Q: The target is an archaeal intracellular proteinase inhibitor BsuPI domain-containing protein: MQDEDMEKILKLEIKSLKMGDFTLNLEIQVSNMGDIDLRLKLIDNTLATLKMMNFHGEHMFEHPIKVGSSEIYIRAGKSYVLNCKVKLPPLGSGIYYIYLASSFLLDIFPKFVYLESTLKKVIL

The starting binder is a nanobody, numbered sequentially along its chain: EVQLVESGGGLVQAGGSLRLSCVASGITLAGNILAWYRQPPGNERDWVATISATSTYYADSVKGRFTVSRDNAKNTLYLQMNSLEPEDTATYYCWDDRNRIWGQGTLVTVSS

Computed backbone of the complex, before any changes:
């Protein structure tokens, strides 16, 4: 199964985003939009890596978001949800963009899969 | 300029061994998730093996025969391939997941 086929079955999203005192508060969702249950093996217990770009598209910051397990299980038509906080480095005022990138292995058809969320604007 | 360059491919008899190298320039590989893929003639590119900062992962078809490793001082990813079979014939590509770049490929041909 190719990465394009997996984009039709799995979806990585930032469901909510709130800026706190020098932190981003994120609700992350990985959805199984297919009709079979999936077991995703996580590389280095990492659900997703937060990536932050400035207005020019230069990557300024990244942060792996870890969970307490080497895998997650997502039933057909269901989602895995994680709420987390990410401490920001010192950044200047301005417009930034964030997204999530995730890499993992599927058990059923052993496949190394990559997903990205859509971009979210952050004003500092 | 950012580049991944594979080497070490060639013709080998079934049952033989081969070691592939992937050398990076313009980027540092240390700590990155790195992978080997292969593309058999006339077929899609298939995942072979992945190495992370802490662990290695293998496709079932190569498990026990292939070993992925890296040498951070040489900025190089390796694939040791043992007990080669004709079905292992393919162009082998390295992949840096962090930077989202492919190498150019190195051809491995396993004769029966």
């Amino acid at each position: 199964m190719q990465d394009e086929d997996m984009e039709k079955i799995l979806k990585l999203e930032i469901k909510s985003l709130k800026m706190g005192d020098f932190t981003l508060n994120l609700e992350i969702q990985v959805s199984n939009m297919g009709d079979i249950d999936l077991r995703l093996k996580l590389i280095d217990n990492t659900l997703a890596t937060l990536k932050m770009m400035n207005f020019h598209g230069e990557h300024m910051f990244e942060h792996p978001i870890k969970v307490g397990s080497s895998e997650i299980y997502i039933r057909a038509g269901k989602s895995y949800v994680l709420n987390c906080k990410v401490k920001l480095p010192p950044l200047g005022s301005g417009i930034y963009y964030i997204y999530l990138a995730s890499s993992f292995l599927l058990d059923i058809f052993p496949k190394f899969v990559y997903l990205e969320s859509t971009l979210k604007k952050v004003i500092l | 300029e950012v580049q991944l360059v594979e080497s070490g491919g060639g013709l080998v008899q079934a049952g033989g061994s081969l070691r592939l190298s992937c050398v990076a320039s313009g980027i540092t590989l240390a700590g990155n998730i790195l992978a080997w893929y292969r593309q058999p003639p006339g077929n899609e590119r298939d995942w072979v093996a992945t190495i992370s900062a802490t662990s290695t992962y293998y496709a079932d078809s190569v498990k026990g025969r292939f070993t992925v490793s890296r040498d951070n001082a040489k900025n190089t990813l390796y694939l040791q391939m043992n007990s080669l079979e004709p079905e292992d014939t393919a162009t082998y590509y390295c992949w840096d997941d962090r930077n989202r770049i492919w190498g150019q490929g190195t051809l491995v041909t396993v004769s029966s």

A: All structures and effects here are computed predictions, unconfirmed by experiment.

Q: The binder's Asp97 hydrogen-bonds to target Ser103 and rests against Phe112, while its Arg100 lies against target Tyr114. Do threonine in place of Asp97 and glutamate in place of Arg100 strengthen binding?

A: No, predicted binding gets much weaker. The mutant has no reliable placement on the target, so its contacts cannot show which mutation is responsible.

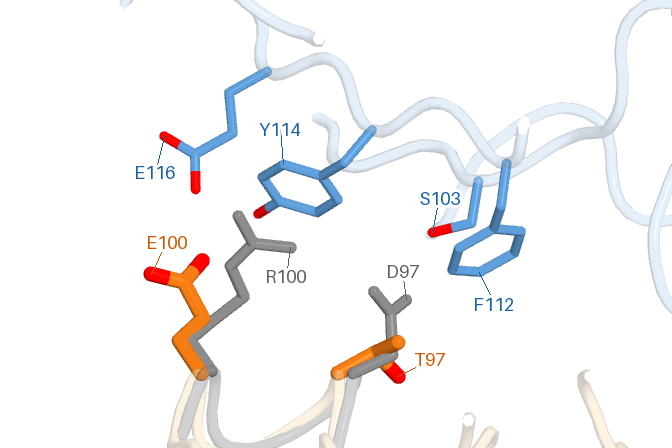
Threonine in place of Asp97 and glutamate in place of Arg100, overlaid on the earlier pose, with old side chains gray, new ones orange, and target Ser103, Phe112 and Tyr114 blue. Here and below, any dashes link polar atoms that lie close in one sampled model; the text goes by what most predictions agree on, which may be fewer bonds.

Q: The binder's Ala53 backbone and Thr54 side chain both hydrogen-bond to target Asp44. Is lysine in place of Ala53, with serine in place of Thr54, a neutral change?

A: No, it is predicted to be detrimental. How this mutant sits is uncertain, leaving the loss unexplained.

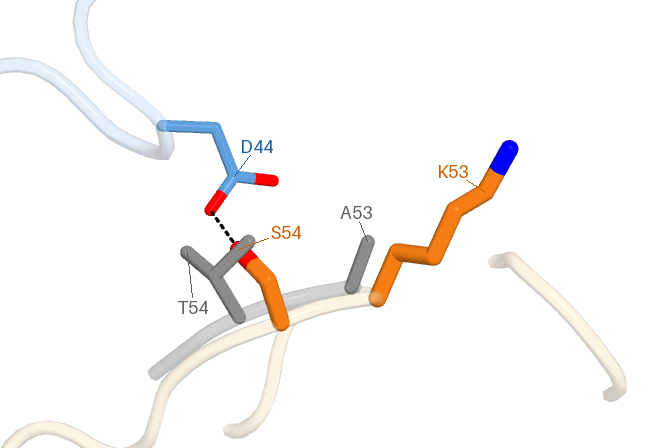
Lysine in place of Ala53 and serine in place of Thr54, with target Asp44.

Q: The binder's Ser52 also hydrogen-bonds to target Asp44. I need a binder at least as good as the starting design. Does isoleucine in place of Ser52 clear that bar?

A: No, it is expected to fall far short. No dependable arrangement emerges, but isoleucine lacks serine's hydroxyl, and its branched bulk may crowd this loop, CDR2, against the target.

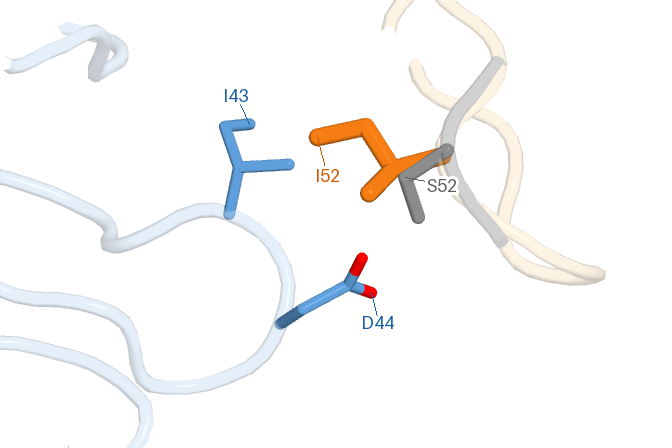
Isoleucine in place of Ser52, overlaid on the earlier pose beside target Ile43 and Asp44.

Q: The binder's Ser55 grazes target Asp44, and its Tyr57 lies against target Ile43 and Leu105. What's the likely effect of arginine in place of Ser55 and aspartate in place of Tyr57?

A: Likely a loss in predicted binding. The new contacts are uncertain. Aspartate probably suits those hydrophobic side chains poorly, though the arginine could also contribute.

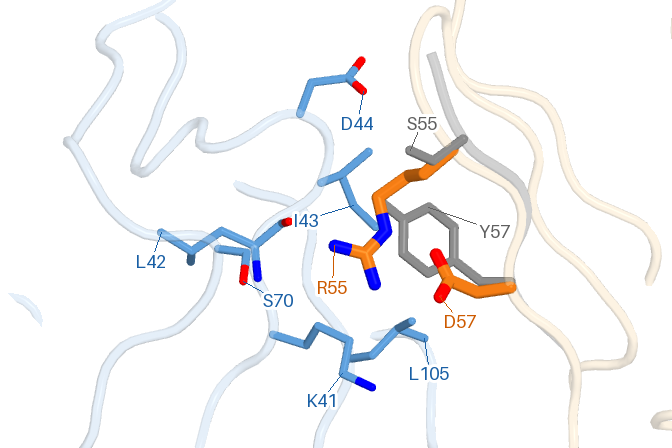
Arginine in place of Ser55 and aspartate in place of Tyr57, overlaid on the earlier pose near target Ile43, Asp44 and Leu105.

Q: The binder's Ser52 bonds to target Asp44, and its Arg98 forms a salt bridge with target Glu62. Do glycine in place of Ser52 and lysine in place of Arg98 make a better binder?

A: Yes, a far better one by prediction, and both mutations carry forward. Lys98 keeps the salt bridge. Gly52 only brushes the target, but binder Thr54 and Ser55 gain backbone hydrogen bonds to target Asp44, and Ser55 settles against target Ile43. Glycine may let the loop fit more closely, although its effect cannot be separated from lysine's.

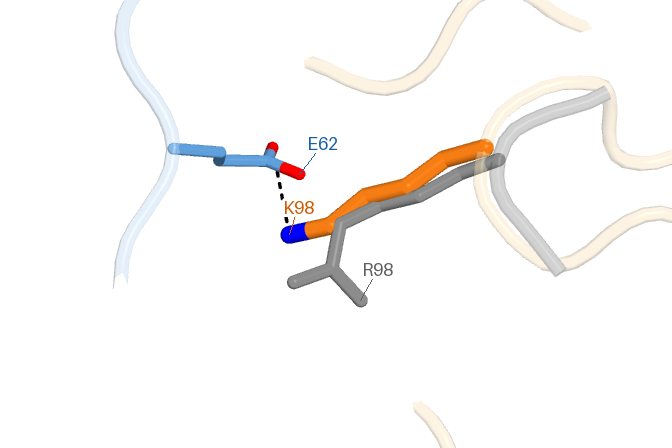
Lysine in place of Arg98, with target Glu62.

Q: In this design, binder Ala53 and Thr54 both hydrogen-bond to target Asp44. True or false: with lysine in place of Ala53 and serine in place of Thr54, it binds about equally well?

A: False; the mutant is predicted to bind worse. The hydrogen bonds at both positions survive, so they do not explain the loss.

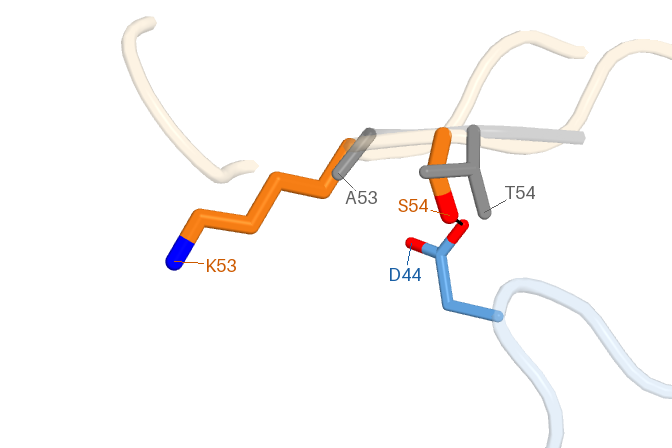
Lysine in place of Ala53 and serine in place of Thr54, beside target Asp44.

Q: The binder's Thr50 touches target Phe112, and its Lys98 pairs with target Glu62. Do alanine in place of Thr50 and aspartate in place of Lys98 strengthen binding?

A: No, modelled binding gets weaker. Ala50 scarcely reaches target Ile43 and Phe112, and Asp98 puts a negative charge beside the target's negative Glu62. Looser packing and repulsion could each contribute.

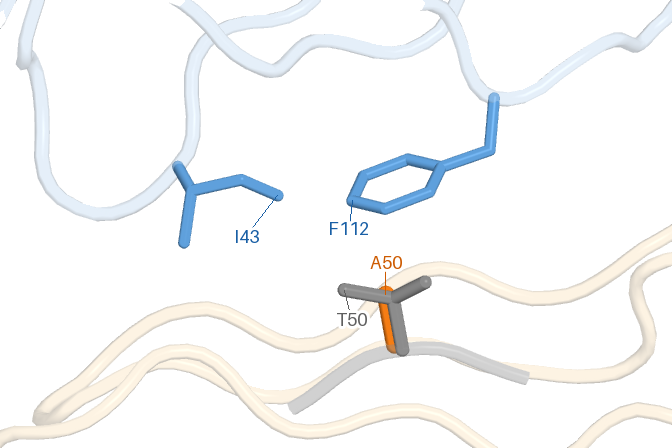
Alanine in place of Thr50, with target Ile43 and Phe112.

Q: The binder's Ile33 contacts target Ile43 and Phe112, and its Arg100 contacts target Tyr114. Is valine in place of Ile33, with leucine in place of Arg100, neutral?

A: No, it is computed to be highly detrimental. Val33 keeps target Ile43 but loses Phe112, Leu100 still meets target Tyr114, and binder Lys98 gains a backbone hydrogen bond to target Lys51. Valine's shorter reach or the loss of arginine's charge may outweigh that bond.

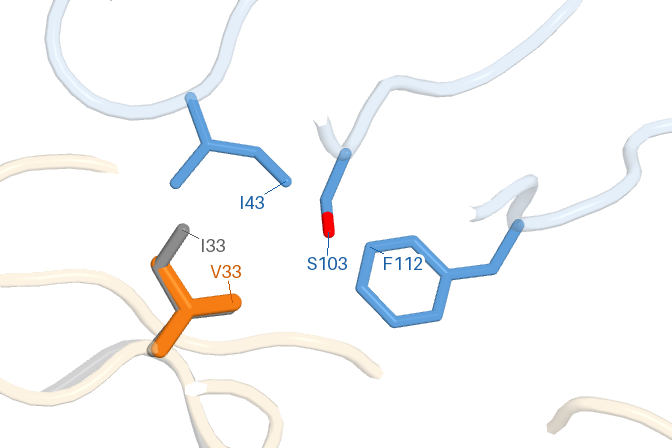
Valine in place of Ile33, with target Ile43, Ser103 and Phe112.

Q: Binder Ala53 and Ser55 hydrogen-bond to target Asp44, and Ser55 also touches target Ile43. With glutamate in place of Ala53 and asparagine in place of Ser55, does the mutant at least match the best design so far?

A: Yes, it surpasses it in predicted binding, and both mutations are kept. Glu53 retains the backbone bond to target Asp44, while Asn55 hydrogen-bonds to the target backbone at Leu42 and Asp44. Its amide may suit that loop well, though neither mutation is seen alone.

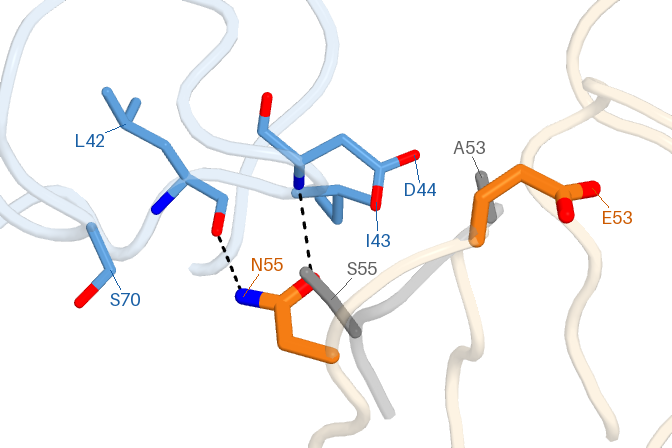
Glutamate in place of Ala53 and asparagine in place of Ser55, with target Leu42, Ile43 and Asp44.

Q: Alongside those Asn55 bonds, the binder's Tyr57 nestles against target Lys41, Leu42, Ile43 and Leu105 and hydrogen-bonds to the Leu42 backbone. What's the likely effect of arginine in place of both Asn55 and Tyr57?

A: Likely a large loss in predicted binding. The complex is too uncertain to read, but two long, positive side chains may fit poorly near target Lys41.

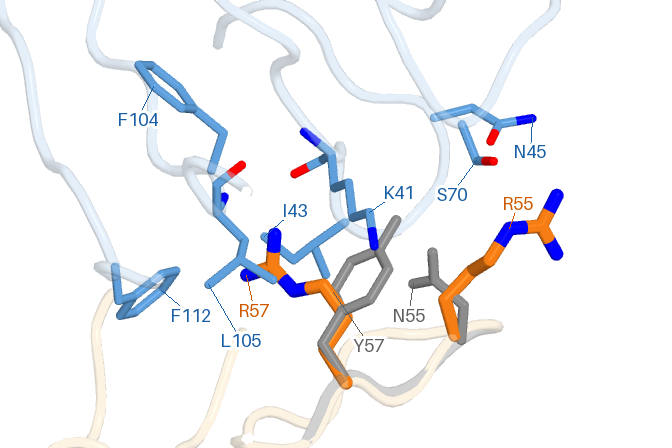
Arginine in place of Asn55 and Tyr57, overlaid on the earlier pose near target Lys41, Ile43 and Leu105.

Q: The binder's Ile33 now leans on target Ile43, and its Tyr57 covers the patch just described. Do tryptophan in place of Ile33 and aspartate in place of Tyr57 make a better binder?

A: No, a far worse one is predicted, with no settled position on the target. Tryptophan may be too large, and aspartate cannot supply tyrosine's broad ring; either could be responsible.

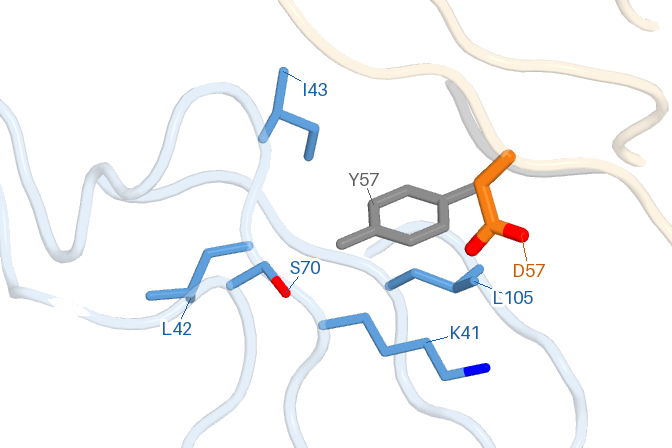
Aspartate in place of Tyr57, overlaid on the earlier pose near target Lys41, Leu42, Ile43 and Leu105.

Q: The binder's Thr50 now touches target Ile43 and Phe112. True or false: a mutant with methionine in place of Thr50 and the best design so far bind about equally?

A: True, about equally by prediction, so threonine stays. Methionine meets the same two residues. Its flexibility may offset any benefit from a more hydrophobic side chain.

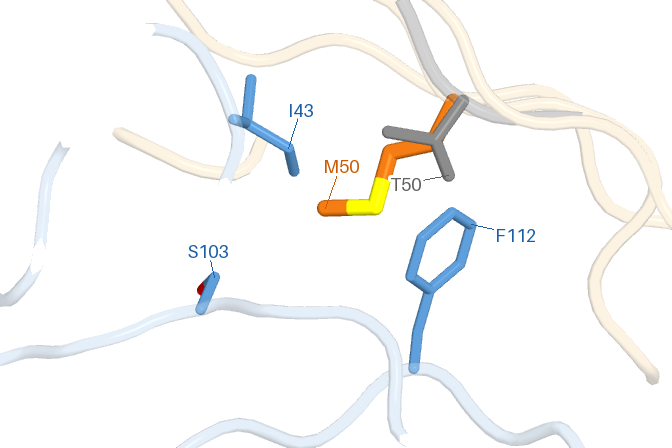
Methionine in place of Thr50, with target Ile43, Ser103 and Phe112.

Q: At that same contact with target Ile43 and Phe112, does isoleucine in place of Thr50 strengthen binding?

A: Yes, it greatly strengthens predicted binding and carries forward. The partners are unchanged, so the explanation probably lies in fit. Isoleucine keeps threonine's branching near the backbone, which methionine lacks, while replacing the hydroxyl with hydrocarbon suited to two nonpolar neighbors.

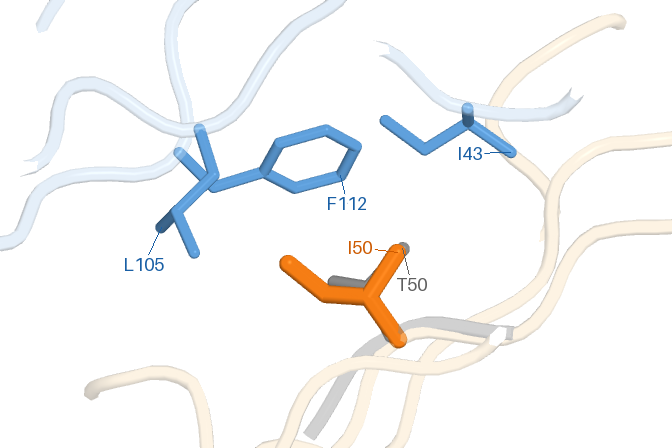
Isoleucine in place of Thr50, with target Ile43, Leu105 and Phe112.

Q: The binder's Asn55 bonds to the target backbone at Leu42 and Asp44. Is tyrosine in place of Asn55 neutral?

A: No, it is expected to be severely detrimental. The mutant cannot be placed reliably. A bulky ring probably cannot reproduce the compact amide's hydrogen bonds so close to the target loop.

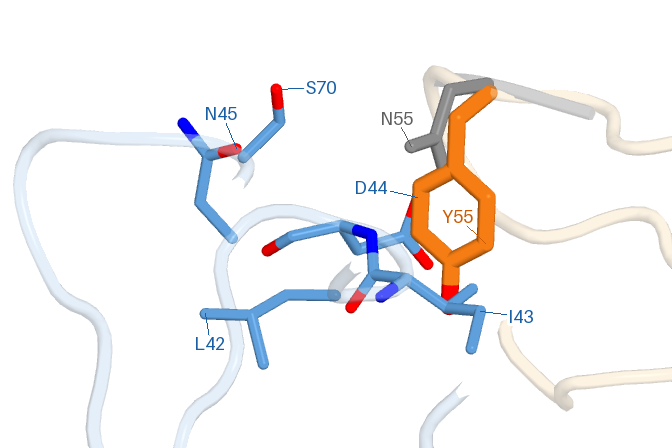
Tyrosine in place of Asn55, overlaid on the earlier pose near target Leu42, Ile43 and Asp44.

Q: The binder's Arg100 rests against target Tyr114. With aspartate in place of Arg100, is the mutant at least as good as the best design so far?

A: No, its computed binding falls far short. Asp100 makes no consistent target contact, and target Phe112 loses binder Asp97 as a partner while gaining binder Trp95. A short, acidic side chain probably cannot reach the tyrosine and may unsettle the surrounding CDR3 loop.

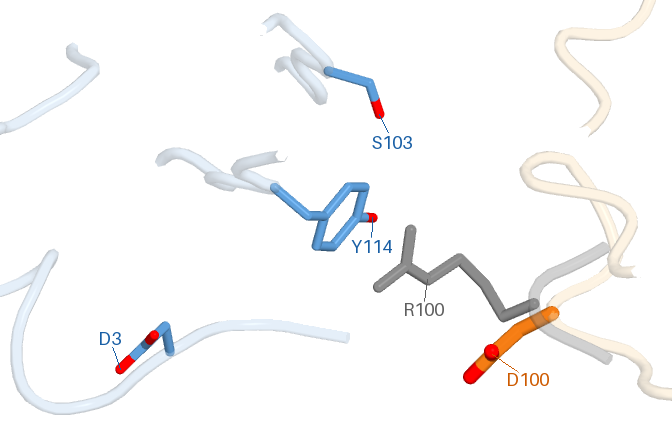
Aspartate in place of Arg100, with target Asp3, Ser103 and Tyr114.

Q: The binder's Tyr57 spans target Lys41 through Ile43 plus Leu105, while its Trp95 just skims target Phe112. What's the likely effect of lysine in place of Tyr57 and phenylalanine in place of Trp95?

A: Likely a steep drop in modelled binding, with no trustworthy geometry. Losing the tyrosine ring is a plausible cause, but Trp95 might also support the binder's own structure.

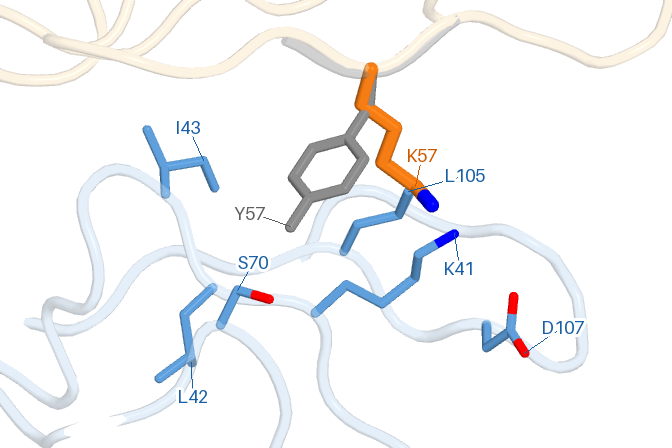
Lysine in place of Tyr57, overlaid on the earlier pose near target Lys41, Ile43 and Leu105.

Q: Given that binder Tyr57 covers that patch and bonds to the target's Leu42 backbone, does glutamate in place of Tyr57 alone make a better binder?

A: No, a worse one is predicted. Glu57 forms a salt bridge with target Lys41 and still touches Leu105, but loses the target's Leu42 and Ile43. The charge pair apparently cannot repay the lost packing and hydrogen bond.

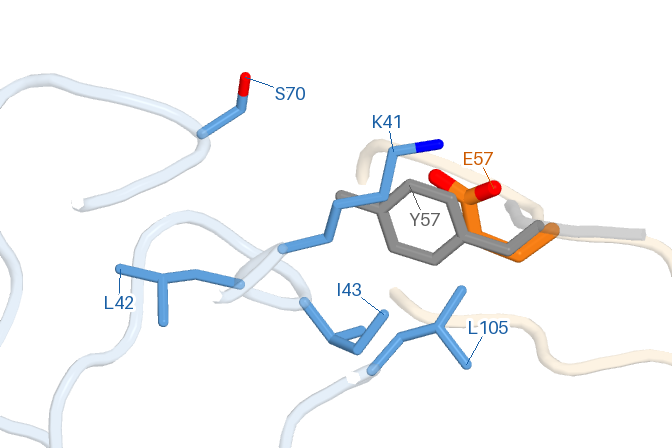
Glutamate in place of Tyr57, with target Lys41, Leu42, Ile43 and Leu105.

Q: The binder's Asn55 bonds to target Leu42 and Asp44, and its Asp97 meets target Ser103 and Phe112. True or false: aspartate in place of Asn55 and arginine in place of Asp97 leave binding about equal?

A: False; the mutant is predicted to bind far worse, and its contacts are unclear. Aspartate lacks asparagine's hydrogen-bond donor, while arginine adds bulk and reverses a charge, so either could disrupt the fit.

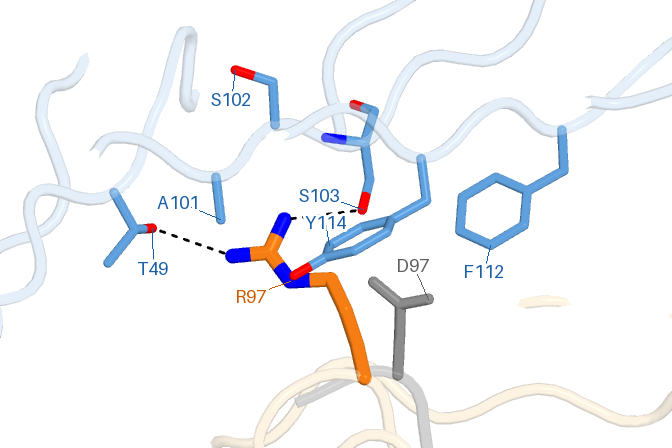
Arginine in place of Asp97, with target Ser103, Phe112 and Tyr114.

Q: Which design is best overall?

A: The one with isoleucine in place of Thr50, glycine in place of Ser52, glutamate in place of Ala53, asparagine in place of Ser55 and lysine in place of Arg98. Its interface is confidently modelled, and its predicted binding is far better than the starting design's.

Its sequence is: EVQLVESGGGLVQAGGSLRLSCVASGITLAGNILAWYRQPPGNERDWVAIIGETNTYYADSVKGRFTVSRDNAKNTLYLQMNSLEPEDTATYYCWDDKNRIWGQGTLVTVSS

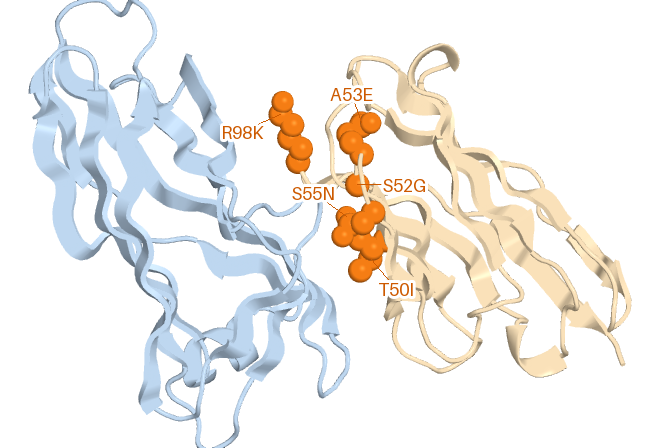
The whole final complex, with the target pale blue, the binder pale orange, and side chains that differ from the start as orange spheres.

Q: What does this target want from a binder?

A: The predictions favor hydrophobic cover for target Ile43, Leu105 and Phe112, supplied by binder Ile33, Trp47, Ile50 and Tyr57. Single mutations give the clearest support for branched, nonpolar isoleucine at 50 and tyrosine at 57.

They also favor a close-fitting CDR2 along the target loop from Leu42 to Asp44. Binder Gly52 probably makes room, while the backbone at 53, Thr54 and the Asn55 amide provide hydrogen bonds. In the binder's CDR3, they favor Asp97 against target Ser103 and Phe112, a positive residue at 98 facing target Glu62, and Arg100 against target Tyr114.

They disfavor isoleucine at binder position 52, tyrosine at 55, glutamate at 57 and aspartate at 100. Resizing binder Ile33, replacing Asp97 or making position 98 acidic also looks risky, though that evidence comes only from paired mutations.